# Redesigning a nanobody against a Dyadobacter lipoprotein

The target was a Dyadobacter lipoprotein, or possibly one domain of it: MKAQKLPLLISLLLVAGSNACEPGPGRKDINCTEEFRTVGVKISGEPLSDYYTIRLSTSDTIRAKPGIEPSSGWYWILDDSYKELLKNRKEVFRFIGKRGNATVVDEEYLIEADHCHINKVSGKDEI

The starting binder was a 118-residue nanobody: QVQLVESGGGLVQPGGSLRLSCVASGFTLSNYNMNWFRQAPGKEREFVAGVTKKLRYSYYADSVKGRFTVSRDDAKNTVYLQMNSLKPEDTGVYYCKRLDPPPENDLWGQGTQVTVSS

The site comprised target strands carrying Val92, Arg94 and Asp106 to Glu108, together with a loop containing Leu56 and Ser57. The binder initially made most of its contacts through CDR2, with others from CDR3 and the framework. Numbering runs sequentially along each chain, without an antibody scheme.

All structures and binding changes came from a prediction model, and none was measured. Each round mutated the best design so far, the incumbent, and was judged against it.

## Round 1: K54T

The binder's Lys54, in CDR2, formed a salt bridge with target Glu107, hydrogen-bonded to the backbone at Asp106 and Glu108, and packed against Glu108. Given K54T, the model expected diminished binding. It could not place the variant confidently. Short, neutral threonine probably lacked the reach and charge to engage this acidic stretch.

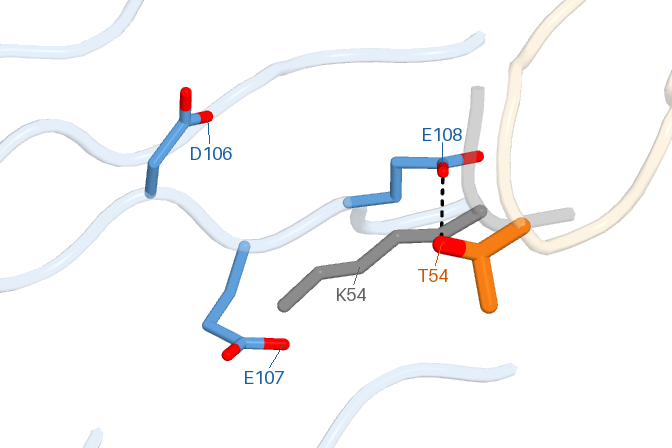
K54T is shown beside target Asp106, Glu107 and Glu108, with the old side chain gray, the new one orange and target residues blue. Only one of the repeated predictions is pictured each time, with dashes for its possible hydrogen bonds; a bond that most other predictions lack is treated as absent in the text.

## Round 2: N31T

Asn31, in the binder's CDR1, had no consistent contact with the target. In this model, N31T appeared to leave the binder worse at binding. No reliable pose emerged, and the contacts did not explain the loss.

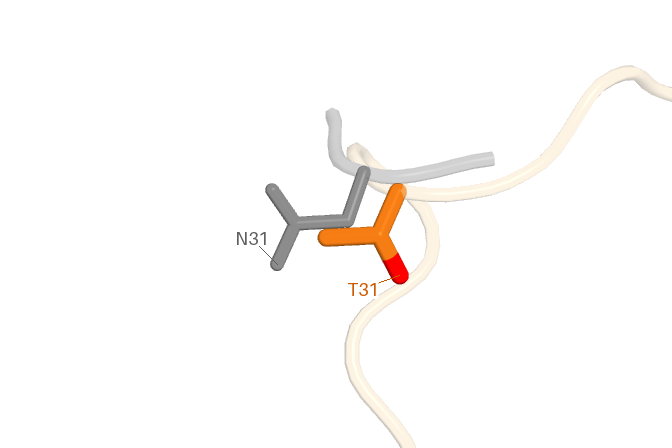
N31T is shown with no target residue near enough to draw.

## Round 3: T52V

The binder's Thr52, in CDR2, lay against target Val92 and Glu108 and hydrogen-bonded to the latter. The T52V mutation compromised predicted affinity. The variant's placement was uncertain. Valine has nearly the shape of threonine but no hydroxyl, so the hydrogen bond was probably what mattered.

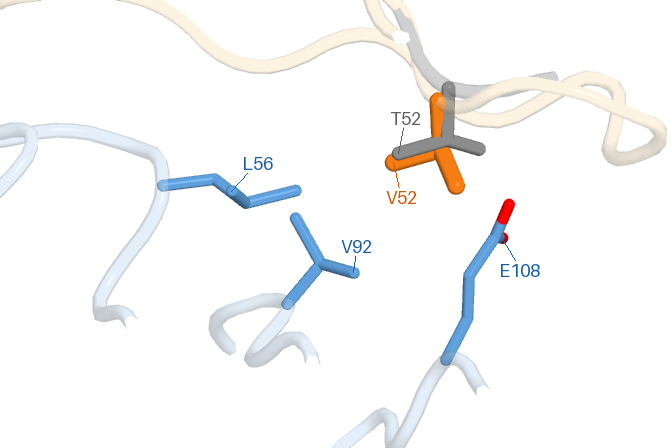
T52V, laid onto the earlier pose, is shown with target Leu56, Val92 and Glu108.

## Round 4: Y59H

Tyr59, in the binder's CDR2, rested on target Leu56 and Val92. The Y59H variant, set against the incumbent, was predicted to be a far weaker binder. The model settled on no dependable pose. Histidine's smaller, more polar ring presumably covered these hydrophobic residues poorly.

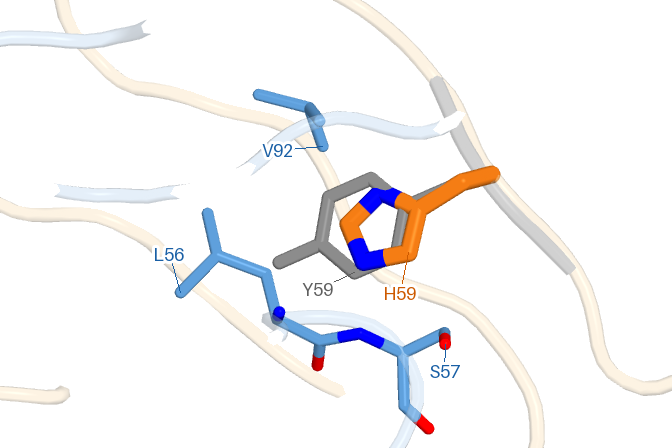
Y59H, laid onto the earlier pose, is shown with target Leu56, Ser57 and Val92.

## Round 5: S30R+Y57M

The binder's Ser30, in CDR1, had no regular target contact, while Tyr57, in CDR2, packed against target Val92 and Leu110. Given S30R+Y57M, the model expected improved binding, and this variant became the incumbent.

Arg30 also lacked a lasting contact. Met57 lay against target Val92 and Glu108, and the binder's Lys53 lost a backbone hydrogen bond to Glu108. Flexible methionine may have fitted better, or arginine may have favored the nearby acidic surface from a distance. Neither mutation was tested alone, so neither could take the credit.

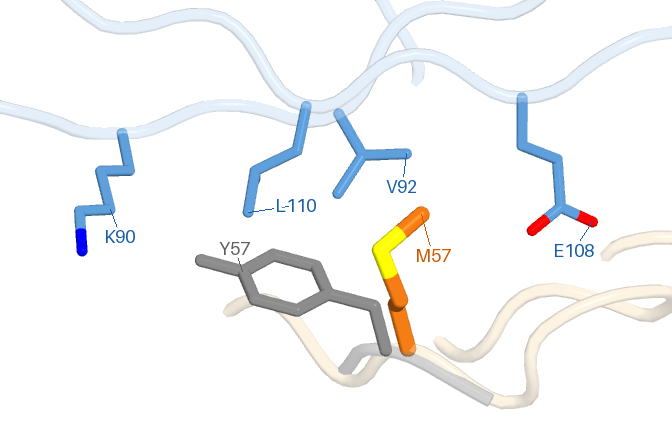
Y57M is shown with target Lys90, Val92, Glu108 and Leu110.

## Round 6: N33D

Asn33, in the binder's CDR1, only grazed target Leu56, Arg94 and Glu108. In this model, N33D appeared to leave the binder far better at binding, and it was carried forward.

Asp33 formed a salt bridge with target Arg94 and packed against Leu56. The binder's Lys53 also settled against Arg94, and its Pro103 against target Ser59. Aspartate added a negative charge with almost no change in size, and pairing with Arg94 apparently outweighed repulsion from nearby Glu108.

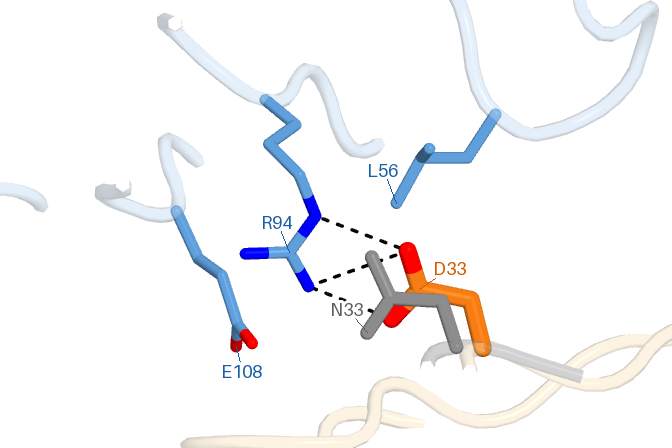
N33D is shown with target Leu56, Arg94 and Glu108.

## Round 7: D33H

Histidine next replaced the binder's Asp33, which paired with target Arg94, touched Leu56 and lay near Glu108. The D33H mutation severely compromised predicted affinity. His33 packed against all three residues but made no salt bridge. Packing alone seemed a poor substitute for the charge pair.

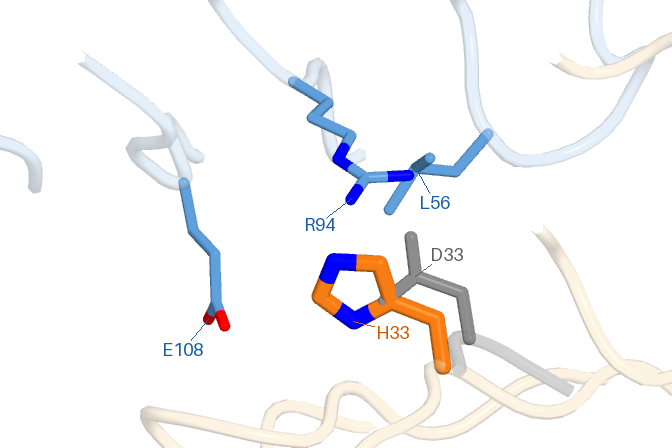
D33H is shown with target Leu56, Arg94 and Glu108.

## Round 8: K97L

Lys97, at the base of the binder's CDR3, just brushed target Ser59. The K97L variant was predicted to be a stronger binder than the incumbent and replaced it. Leu97 made no persistent target contact, so the interface offered no direct explanation. An effect on how CDR3 sat was one possibility.

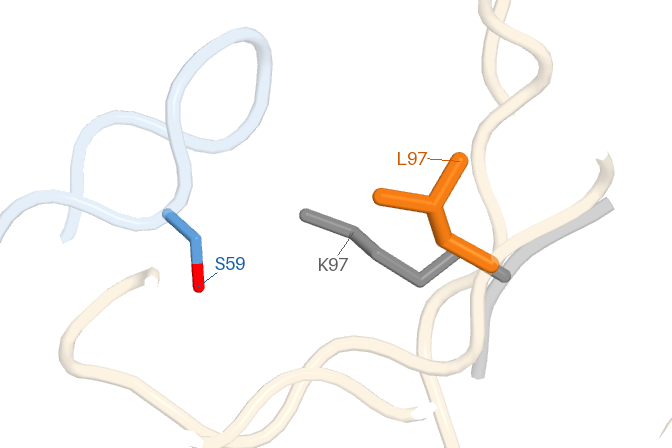
K97L is shown with target Ser59.

## Round 9: P102E

The binder's Pro102, in CDR3, made only glancing contact with target Ser59. Given P102E, the model expected greatly diminished binding.

Glu102 formed a salt bridge with target Lys98, but the neighboring prolines changed partners. Pro101 left target Ile54 for a backbone hydrogen bond with Tyr52, and Pro103 moved from Ser59 to Ile54. The binder's Asp33 also lost its packing on target Leu56. Proline restricts the backbone, and the new bridge probably could not repay the rearrangement that followed its removal.

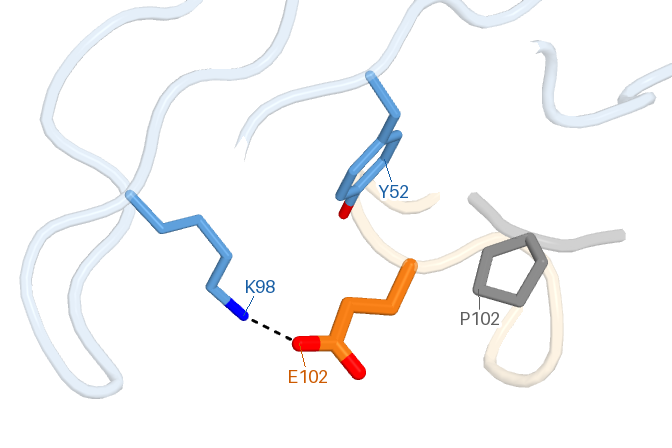
P102E is shown with target Tyr52 and Lys98, the old binder laid onto the new pose.

## Round 10: Y59K

In the incumbent, Tyr59 covered target Leu56, Ser57 and Val92. In this model, Y59K appeared to leave the binder much worse at binding. The variant could not be docked with confidence. A slender, charged lysine was probably ill suited to a largely nonpolar patch.

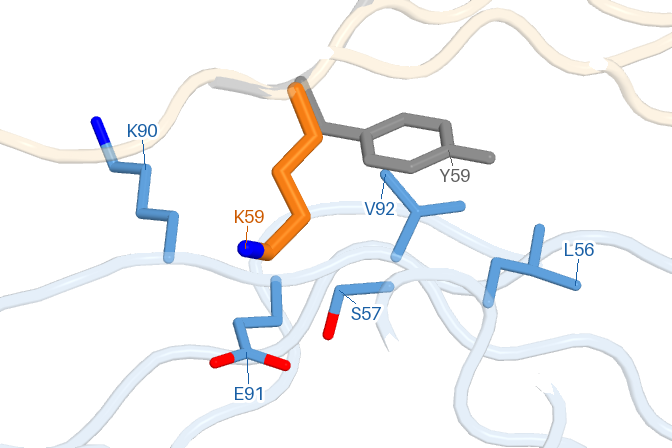
Y59K, laid onto the earlier pose, is shown with target Leu56, Ser57, Lys90, Glu91 and Val92.

## Round 11: K54E

The binder's Lys54 still paired with target Glu107 and hydrogen-bonded to the backbone on either side. The K54E mutation reduced predicted affinity. Glu54 held no steady contact, and its neighbor Leu55 lost a backbone hydrogen bond to target Glu108. Together with K54T, this suggested that the acidic strand favored a positive charge here.

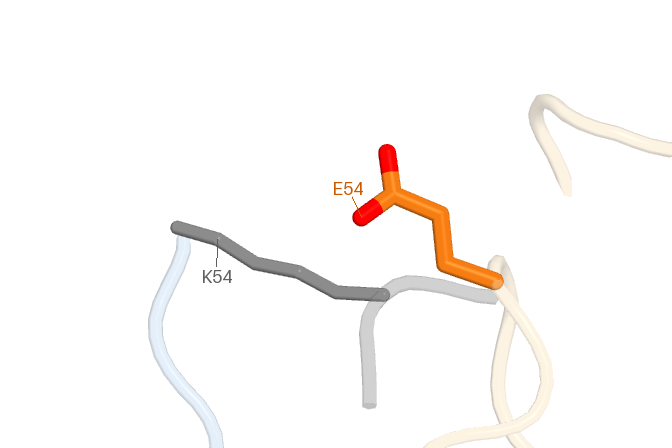
K54E is shown with the old binder laid onto the new pose and no target residue near enough to draw.

## Round 12: P103W

Pro103, in the binder's CDR3, sat against target Ser59 and Asp60. The P103W variant was predicted to be a far weaker binder than the incumbent. Trp103 merely skimmed target Lys98, and the binder's own Asp106 lost its hydrogen bond to target Ser59. Bulky tryptophan likely could not take the compact proline's place or preserve the loop's shape.

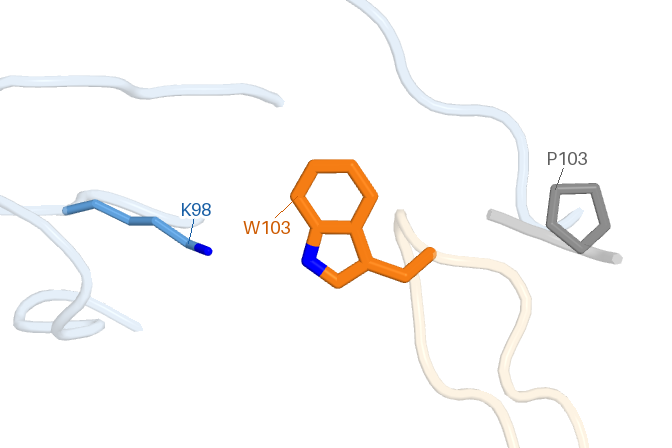
P103W is shown with target Lys98, the old binder laid onto the new pose.

## Round 13: L99Y

The binder's Leu99, in CDR3, nestled against target Leu56 and Ser59. Given L99Y, the model expected sharply diminished binding. It found no trustworthy arrangement for the complex. The space that suited leucine may have been too tight for a longer, rigid tyrosine.

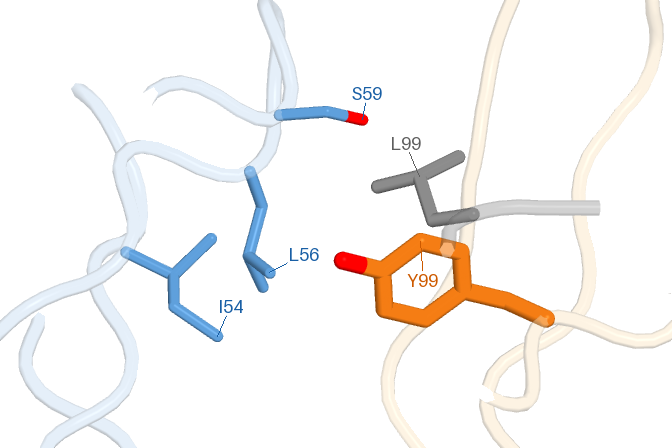
L99Y is shown with target Ile54, Leu56 and Ser59.

## Round 14: Y59L

Leucine then replaced the binder's Tyr59 over target Leu56, Ser57 and Val92. In this model, Y59L appeared to leave the binder far worse at binding. Leu59 touched target Glu91 instead, while the binder's Pro101 gained contact with target Ser59. Hydrophobicity alone seemed insufficient: the histidine, lysine and leucine results all pointed to a need for tyrosine's broad ring, and perhaps its hydroxyl.

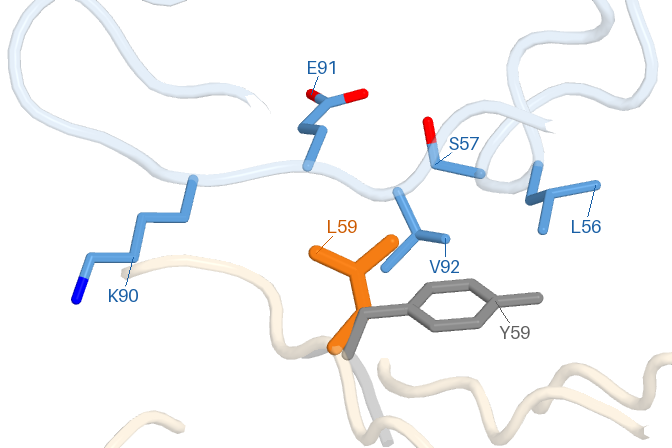
Y59L is shown with target Leu56, Ser57, Lys90, Glu91 and Val92.

## Round 15: D33N+M57Y

This pair restored two starting residues, replacing the binder's Asp33, which bridged to target Arg94, and Met57, which lay on Val92 and Glu108. The D33N+M57Y mutations heavily compromised predicted affinity.

The pose shifted, with Asn33 scarcely reaching the target and Tyr57 back on Val92 and Leu110. The binder's Lys53 regained its backbone hydrogen bond to Glu108 but stopped packing on Arg94. Rounds 6 and 7 made the lost salt bridge a likely contributor, while the effect of position 57 remained unresolved.

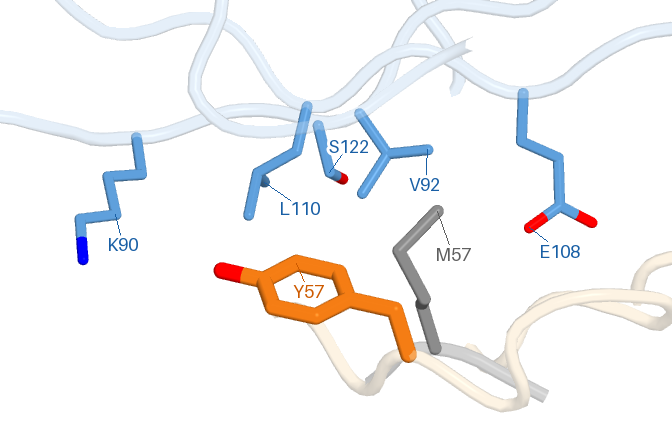
M57Y is shown with target Lys90, Val92, Glu108, Leu110 and Ser122.

## Round 16: P101L

Pro101, in the binder's CDR3, rested on target Ile54. The P101L variant, set against the incumbent, was predicted to be a much weaker binder. Leu101 reached both Ile54 and Ile96, but the binder's Pro103 and Asp106 lost their contacts with target Ser59. As at positions 102 and 103, removing proline probably disturbed the loop.

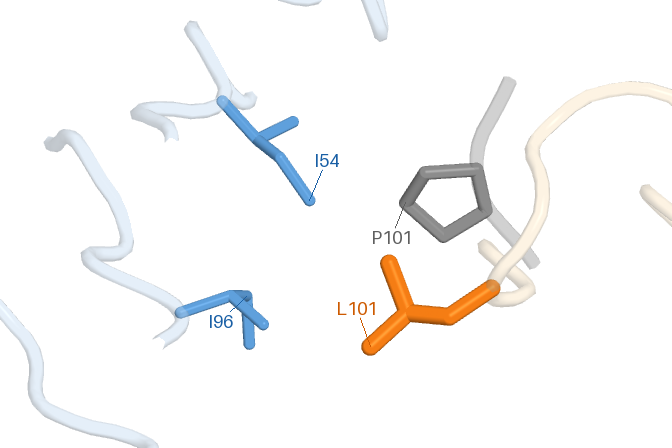
P101L is shown with target Ile54 and Ile96, the old binder laid onto the new pose.

## What the predictions favored

The best design carried S30R+N33D+Y57M+K97L. It had a confidently modelled interface and was predicted to bind far better than the starting nanobody.

Its sequence was: QVQLVESGGGLVQPGGSLRLSCVASGFTLRNYDMNWFRQAPGKEREFVAGVTKKLRMSYYADSVKGRFTVSRDDAKNTVYLQMNSLKPEDTGVYYCLRLDPPPENDLWGQGTQVTVSS

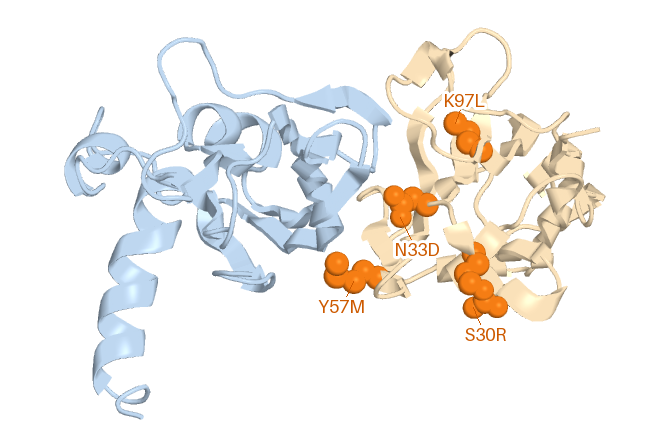
The final complex is shown with the target pale blue, the binder pale orange and the changed side chains as orange spheres.

On the target's charged strands, the predictions favored a small acidic residue at binder position 33 facing Arg94, lysine at 54 facing Glu107, and a hydroxyl at 52 for Glu108. The binder's Lys53 and Asp62 added salt bridges to target Asp106 and Arg89, although neither was varied.

Around target Leu56 and Val92, the model preferred tyrosine at binder position 59 and leucine at 99. It also favored the three CDR3 prolines at 101 to 103, near target Ile54, Ser59 and Asp60. Leu97 helped without a clear contact, and Arg30 and Met57 were supported only as a pair.

The changes to avoid were removing the charges at binder positions 33 and 54 or the hydroxyl at 52, replacing Tyr59, enlarging Leu99 and putting threonine at 31. Trading a CDR3 proline for a larger or charged side chain was likewise predicted to weaken binding, even when the replacement made a new contact.